# Designing a helical minibinder against an H-type lectin domain

The target, an H-type lectin domain-containing protein from Cyanophyceae, poses a problem of mixed chemistry. Its strands expose nonpolar side chains among polar ones, with charged residues around the margins. A binder has to cover this surface while making up for the water it strips from polar groups.

Target sequence: MAQKIIYGTINDDGTKQGGDGFTVELVEAGLYAITFSQAFATPPCVVATLKDWGADNQIVVKNINPDQFQVTIWDLEVKQPAGATAAKLEVSKEKSAFNFIAIGEG

Starting binder, 75 residues: MDKKVLKHFRNFVGQMSQAVEFAKENGLDEDLVFDALEFLFRLFLDDMAKSDDEREMLQAMYQQAARELREEVEQ

The two are predicted to dock like this:
């Protein structure tokens, strides 16, 4: 059983800042697809962290397959309009830079 | 410490736990997984910590979380 690790750093525009063994596509604002140059034997575990000070952004790893996974990034914004008695949460998909590590069987 | 940095750190720790459980369940080398997680934590720390104080606090919290996960795996 051979273990495999792929790591990368992705710019907000979907270009690769660093890392080897994968390609990246910005599918739409806030949705990135990372395709491994050589697939894992089974779906890997993926850990991802935001790279940017986009403080209210959330990062979600999804659709993990042996050859690809996706990252979605959401901007969560709390607003209180002038004269309002309560804050409101607004959610949208946004571009943001991130790091990832994929770990599994090669 | 900035509450937003703590939110992102807690998310990272949650993912750490999932990765360690994944390794245990699939017979992967947990030491390799912890090494990879430490590498990713360093990238997080370099990007997110605003001060030496925040860096020290986050490092201590990470070390405690990693220690707890290693103990759980060894049982």
């Amino acid at each position: 059983m051979a273990q495999k690790i792929i790591y990368g750093t992705i710019n907000d525009d979907g270009t690769k800042q660093g890392g080897d063994g994968f390609t990246v596509e910005l599918v739409e604002a806030g949705l990135y697809a990372i395709t491994f140059s050589q697939a894992f034997a089974t779906p890997p575990c993926v850990v991802a962290t935001l790279k940017d000070w986009g403080a209210d952004n959330q990062i979600v790893v999804k659709n993990i397959n042996p050859d690809q996974f996706q990252v979605t990034i959401w901007d969560l914004e709390v607003k209180q309009p002038a004269g309002a008695t309560a804050a409101k949460l607004e959610v949208s998909k946004e571009k943001s830079a991130f790091n990832f590590i994929a770990i599994g069987e090669g | 410490m900035d509450k937003k940095v703590l939110k992102h750190f807690r998310n990272f720790v949650g993912q750490m736990s999932q990765a360690v459980e994944f390794a245990k369940e699939n017979g992967l080398d947990e030491d390799l997984v912890f090494d990879a997680l430490e590498f990713l934590f360093r990238l997080f720390l370099d990007d997110m910590a605003k001060s030496d104080d925040e860096r020290e606090m986050l490092q201590a919290m990470y070390q405690q979380a990693a220690r707890e996960l290693r103990e759980e795996v060894e049982q």

Two binder helices lie across the site. Each trial alters the parent sequence, meaning the best design so far. All structures are computed, and every outcome comes from comparing predicted interfaces rather than from measurement.

## 1. D to N at position 47

Predicted affinity for the N47 variant goes down. The binder's aspartate rests against target K51, and the asparagine keeps that contact while adding a hydrogen bond to its backbone. Binder V5 loses target W53, but the contacts do not clearly explain the decline.

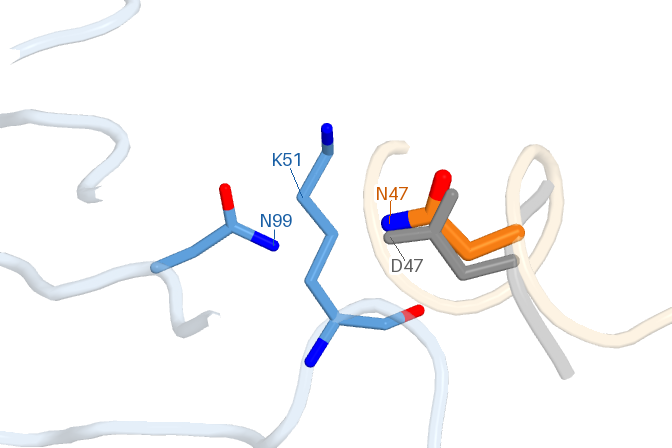
D to N at position 47, with the old side chain gray, the new one orange, and target K51 and N99 blue. Only one of the repeated predictions is pictured each time, with dashes for its possible hydrogen bonds; the discussion ignores those that don't recur across predictions.

## 2. A to F at position 19

With this swap, predicted binding moves downward. The alanine on helix 1 only grazes target C45 and V47, and with phenylalanine the binder cannot be placed reliably. There may be too little room for a ring.

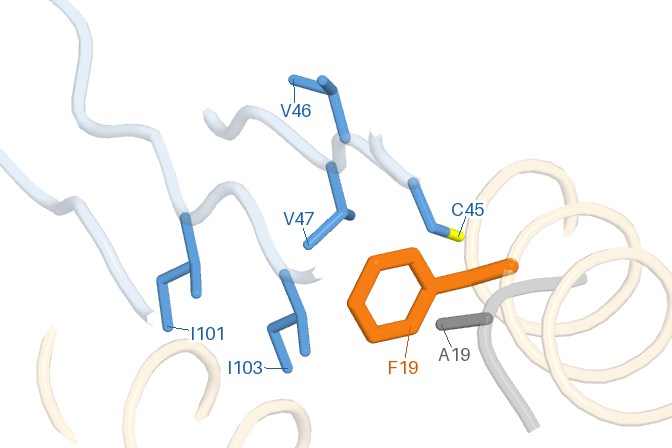
A to F at position 19, with target C45, V47 and I103.

## 3. L to Y at position 37

The swap undermines the modelled interaction. Leucine lightly brushes target V47, whereas tyrosine leans on target I101 and the binder shifts. New contacts form, but binder F12 loses target V47 and T49, suggesting that the larger ring disturbs the fit.

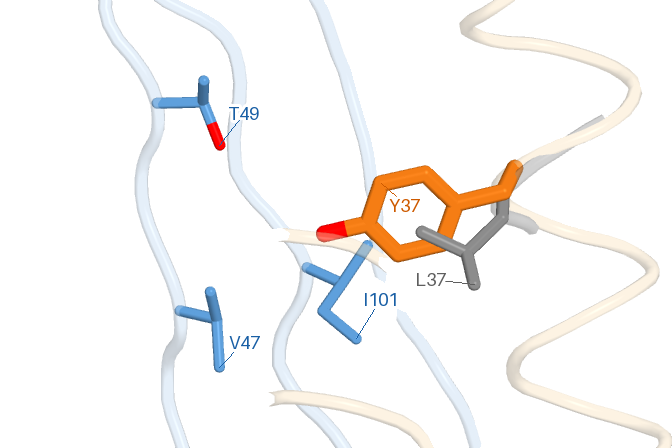
L to Y at position 37, with the old binder overlaid on the new pose beside target V47, T49 and I101.

## 4. K to R at position 7

Predicted affinity for the R7 variant stays about the same. Both side chains merely skim the target loop around D56. Binder V5 again loses target W53, so that contact alone seems to matter little.

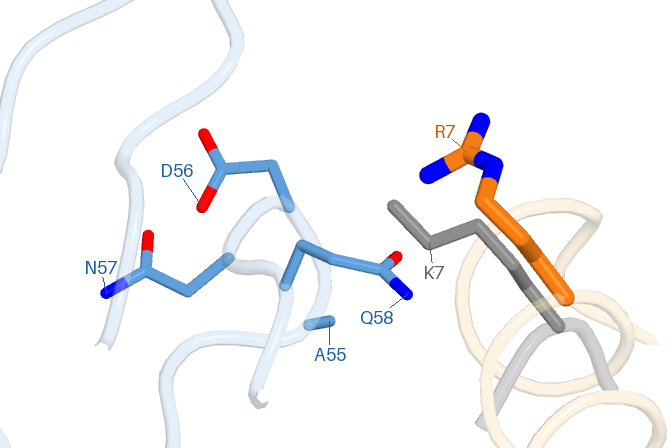
K to R at position 7, with target A55, D56, N57 and Q58.

## 5. F to A at position 12

For this swap, the direction of predicted binding is downward. Phenylalanine covers target V47 and T49, and the alanine variant has no dependable placement. The ring probably helps seat helix 1 on the strands.

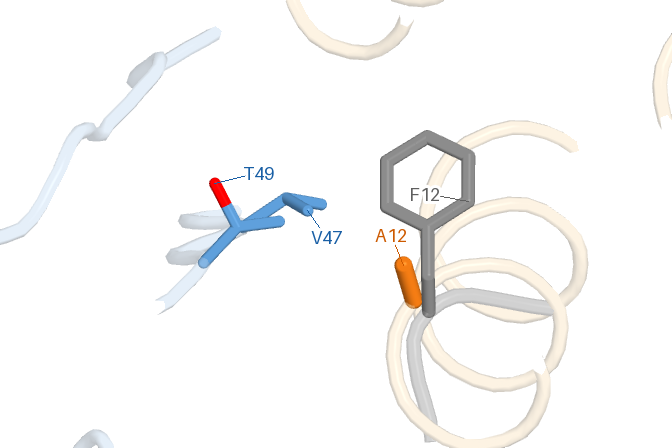
F to A at position 12, with target V47 and T49.

## 6. K to E at position 7

The swap leaves the modelled interaction essentially undisturbed. Lysine's faint contacts give way to a glancing one with target Q58. Either charge is tolerated, as suits a peripheral position.

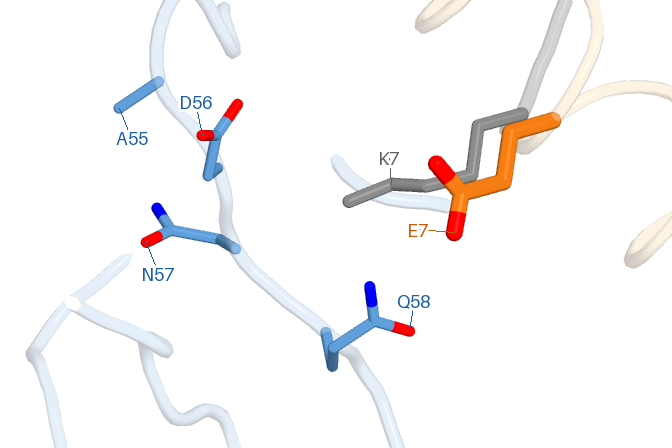
K to E at position 7, with target D56, N57 and Q58.

## 7. F to Y at position 22

Predicted affinity for the Y22 variant holds roughly level. Both rings lie against target P44 and C45, and tyrosine adds a hydrogen bond to the backbone of target P43. That bond may only repay the cost of taking the hydroxyl out of water.

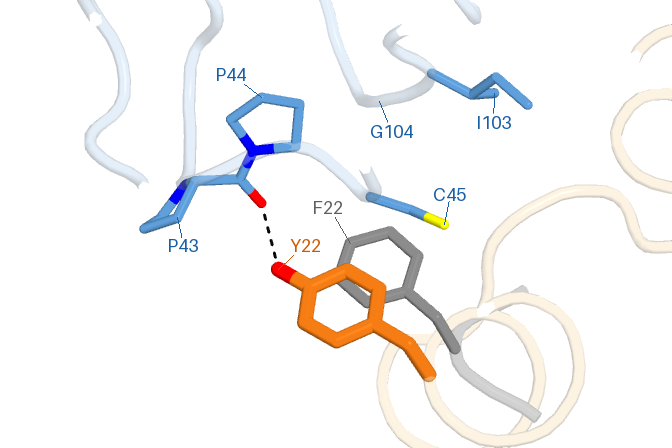
F to Y at position 22, with target P43, P44 and C45.

## 8. K to R at position 50

Predicted binding shows no clear movement with this swap. Either residue in this binder loop rests on target W53, consistent with both offering a long, positive side chain to an aromatic ring. The starting design remains the parent sequence.

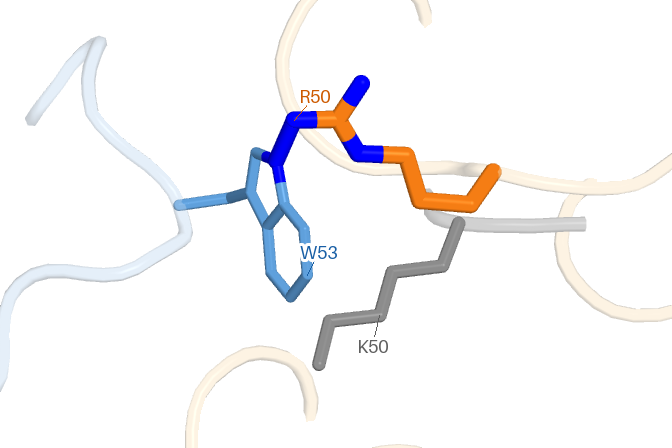
K to R at position 50, with target W53.

## 9. L to R at position 32

The swap reinforces the modelled interaction, and R32 enters the parent sequence. Arginine contacts target Q3 and I5 just as leucine does, so the contacts leave the gain unexplained. A nonpolar stem with a charged tip may suit this partly polar spot.

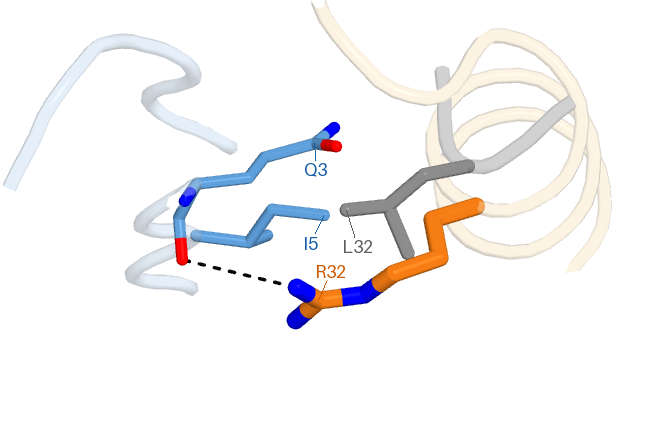
L to R at position 32, with target Q3 and I5.

## 10. N to R at position 26

Predicted affinity for the R26 variant goes up. Asparagine scarcely reaches target M1 and E105, while arginine forms a salt bridge with E105 and a hydrogen bond to target T42. Greater reach and a complementary charge probably account for the gain, and R26 is carried forward.

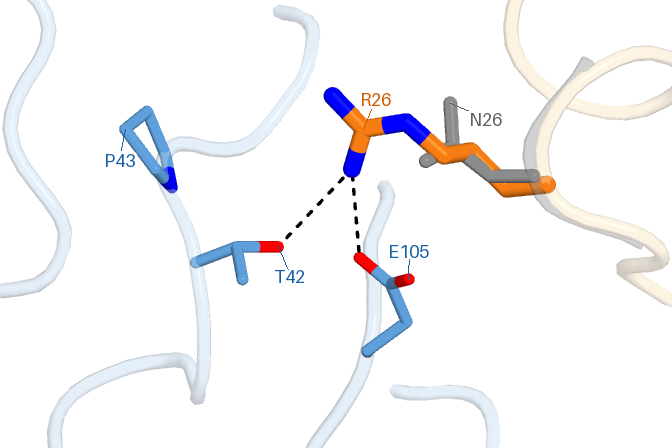
N to R at position 26, with target T42, P43 and E105.

## 11. L to R at position 43

This swap moves predicted binding in neither direction appreciably. Leucine's contact with target N99 disappears, and arginine sits near the like charge of target K51. Both changes look unfavorable, so the contacts do not explain the tolerance. The parent sequence keeps L43.

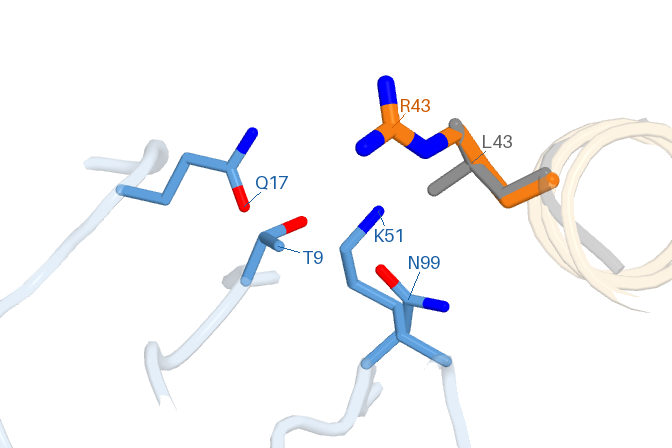
L to R at position 43, with target K51 and N99.

## 12. D to N at position 47

Repeated on a parent sequence carrying R26 and R32, this swap leaves the modelled interaction about as it was. Aspartate here forms a salt bridge with target K51, and asparagine keeps the contact without the charge pairing. The bridge appears dispensable, and the contrast with trial 1 suggests that background matters. The swap is not adopted.

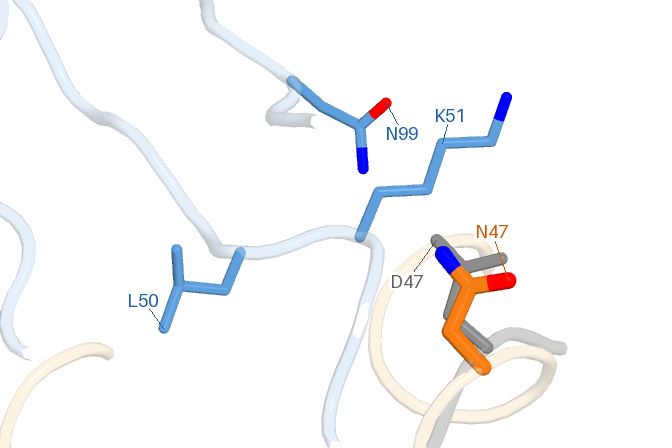
D to N at position 47, with target L50, K51 and N99.

## 13. L to G at position 40

Predicted affinity for the G40 variant falls. Leucine nestles among target V47, T49, N99, F100 and I101, whereas glycine retains only a trace of contact with I101. Lost nonpolar burial is the likely cause, and glycine may also loosen helix 2.

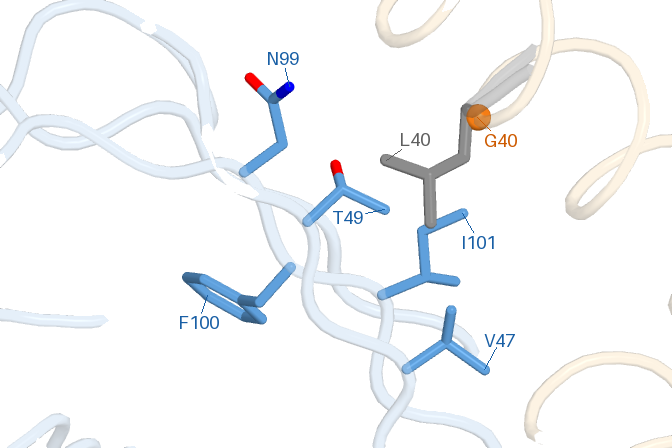
L to G at position 40, with target V47, T49, N99, F100 and I101.

## 14. F to W at position 39

With this swap, predicted binding moves upward. Phenylalanine meets only target Y7, while tryptophan spans target Y7, T9 and I101. Binder A36 also gains target Y7, and binder R32 hydrogen bonds to the backbone of target Q3. The broader ring seems to cover the strands better, and W39 joins the parent sequence.

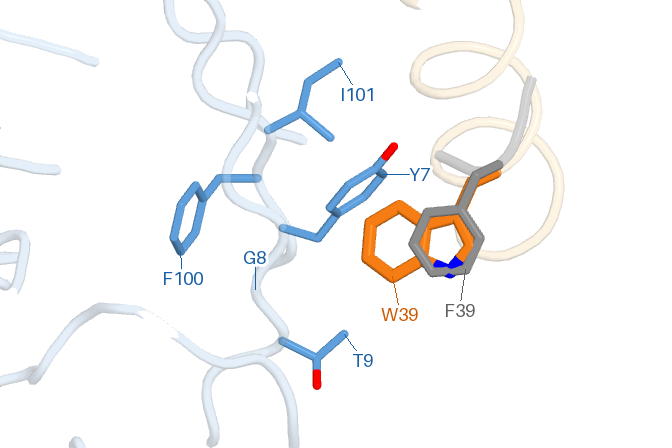
F to W at position 39, with target Y7, T9 and I101.

## 15. H to I at position 8

The swap weakens the modelled interaction. Histidine lightly contacts target L50, G54, A55 and N57, but isoleucine finds no lasting partner, and binder A36 loses target Y7. A side chain able to hydrogen bond probably suits this target loop better.

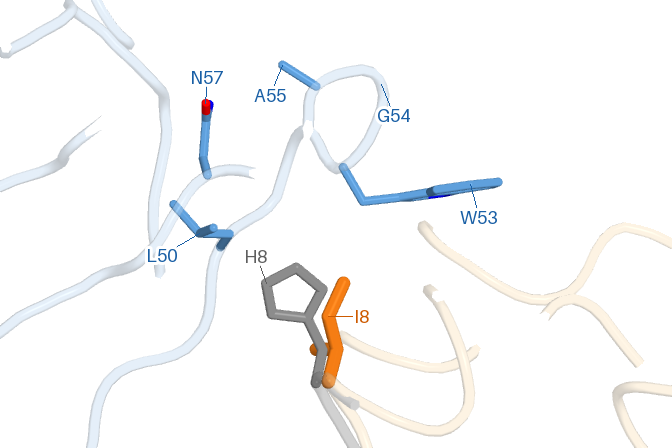
H to I at position 8, with target L50, G54, A55 and N57.

## 16. L to R at position 43 and D to N at position 47

Predicted affinity for the double variant rises, and both swaps are kept. Binder R43 preserves leucine's contact with target N99. Binder N47 gives up the salt bridge to target K51 but lies along that loop, hydrogen bonding to the backbone of target L50 and G54. Binder H8 gains a bond to the backbone of target N57, while binder Q15 and R32 lose their bonds to the target backbone.

Neither swap helps alone in earlier trials. They may cooperate, or depend on the W39 now present, so neither can take sole credit.

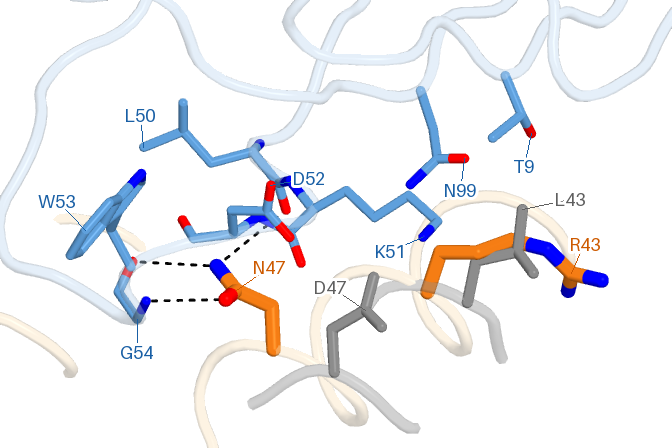
L to R at position 43 and D to N at position 47, with target L50, K51, G54 and N99.

## 17. L to D at position 40

For this swap, predicted binding heads sharply downward, and the parent sequence keeps L40. Aspartate hydrogen bonds to target T49 and still meets I101, but loses target V47, N99 and F100. Burying a charge on this largely nonpolar patch probably costs far more than the bond returns.

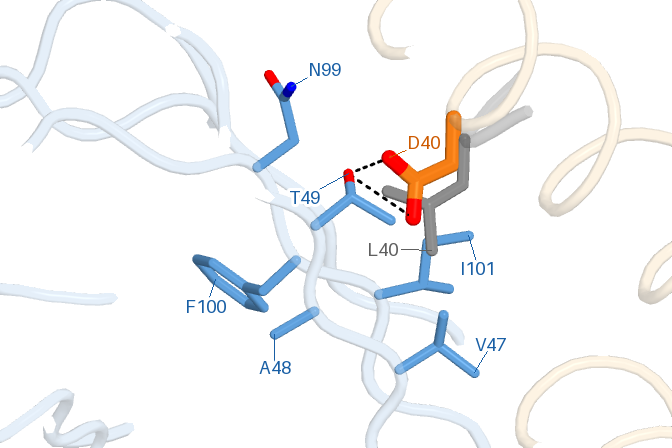
L to D at position 40, with target V47, T49, N99, F100 and I101.

## The resulting design

The best design comes from trial 16 and carries R26, R32, W39, R43 and N47. Its predicted binding is far better than that of the start, and its interface is modelled with confidence.

Final sequence: MDKKVLKHFRNFVGQMSQAVEFAKERGLDEDRVFDALEWLFRRFLDNMAKSDDEREMLQAMYQQAARELREEVEQ

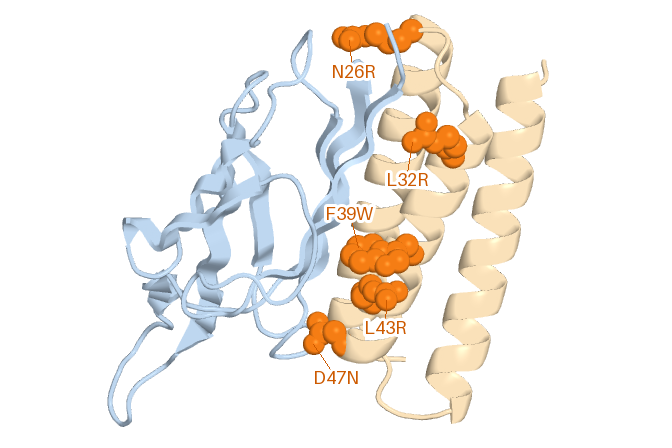
The final complex, with the target pale blue, the binder pale orange, and side chains that differ from the start as orange spheres.

## What this target wants from a binder

The predictions favor a nonpolar center over the target's strands: leucine at binder position 40 against target V47 and I101, phenylalanine at 12 beside target T49, and tryptophan at 39 over target Y7. Either phenylalanine or tyrosine serves at binder position 22.

Around that center they favor polar side chains: arginine at binder position 26 for target E105, arginine at 32 beside target Q3, and histidine at 8 for the target's loop backbone. Binder R43 and N47 are favored as a pair, tested together only alongside W39. Binder positions 7 and 50 are indifferent to the swaps tried.

The predictions argue against large rings at binder positions 19 and 37, isoleucine at 8, and trimming the side chains at 12 or 40. Above all, they disfavor a negative charge at position 40.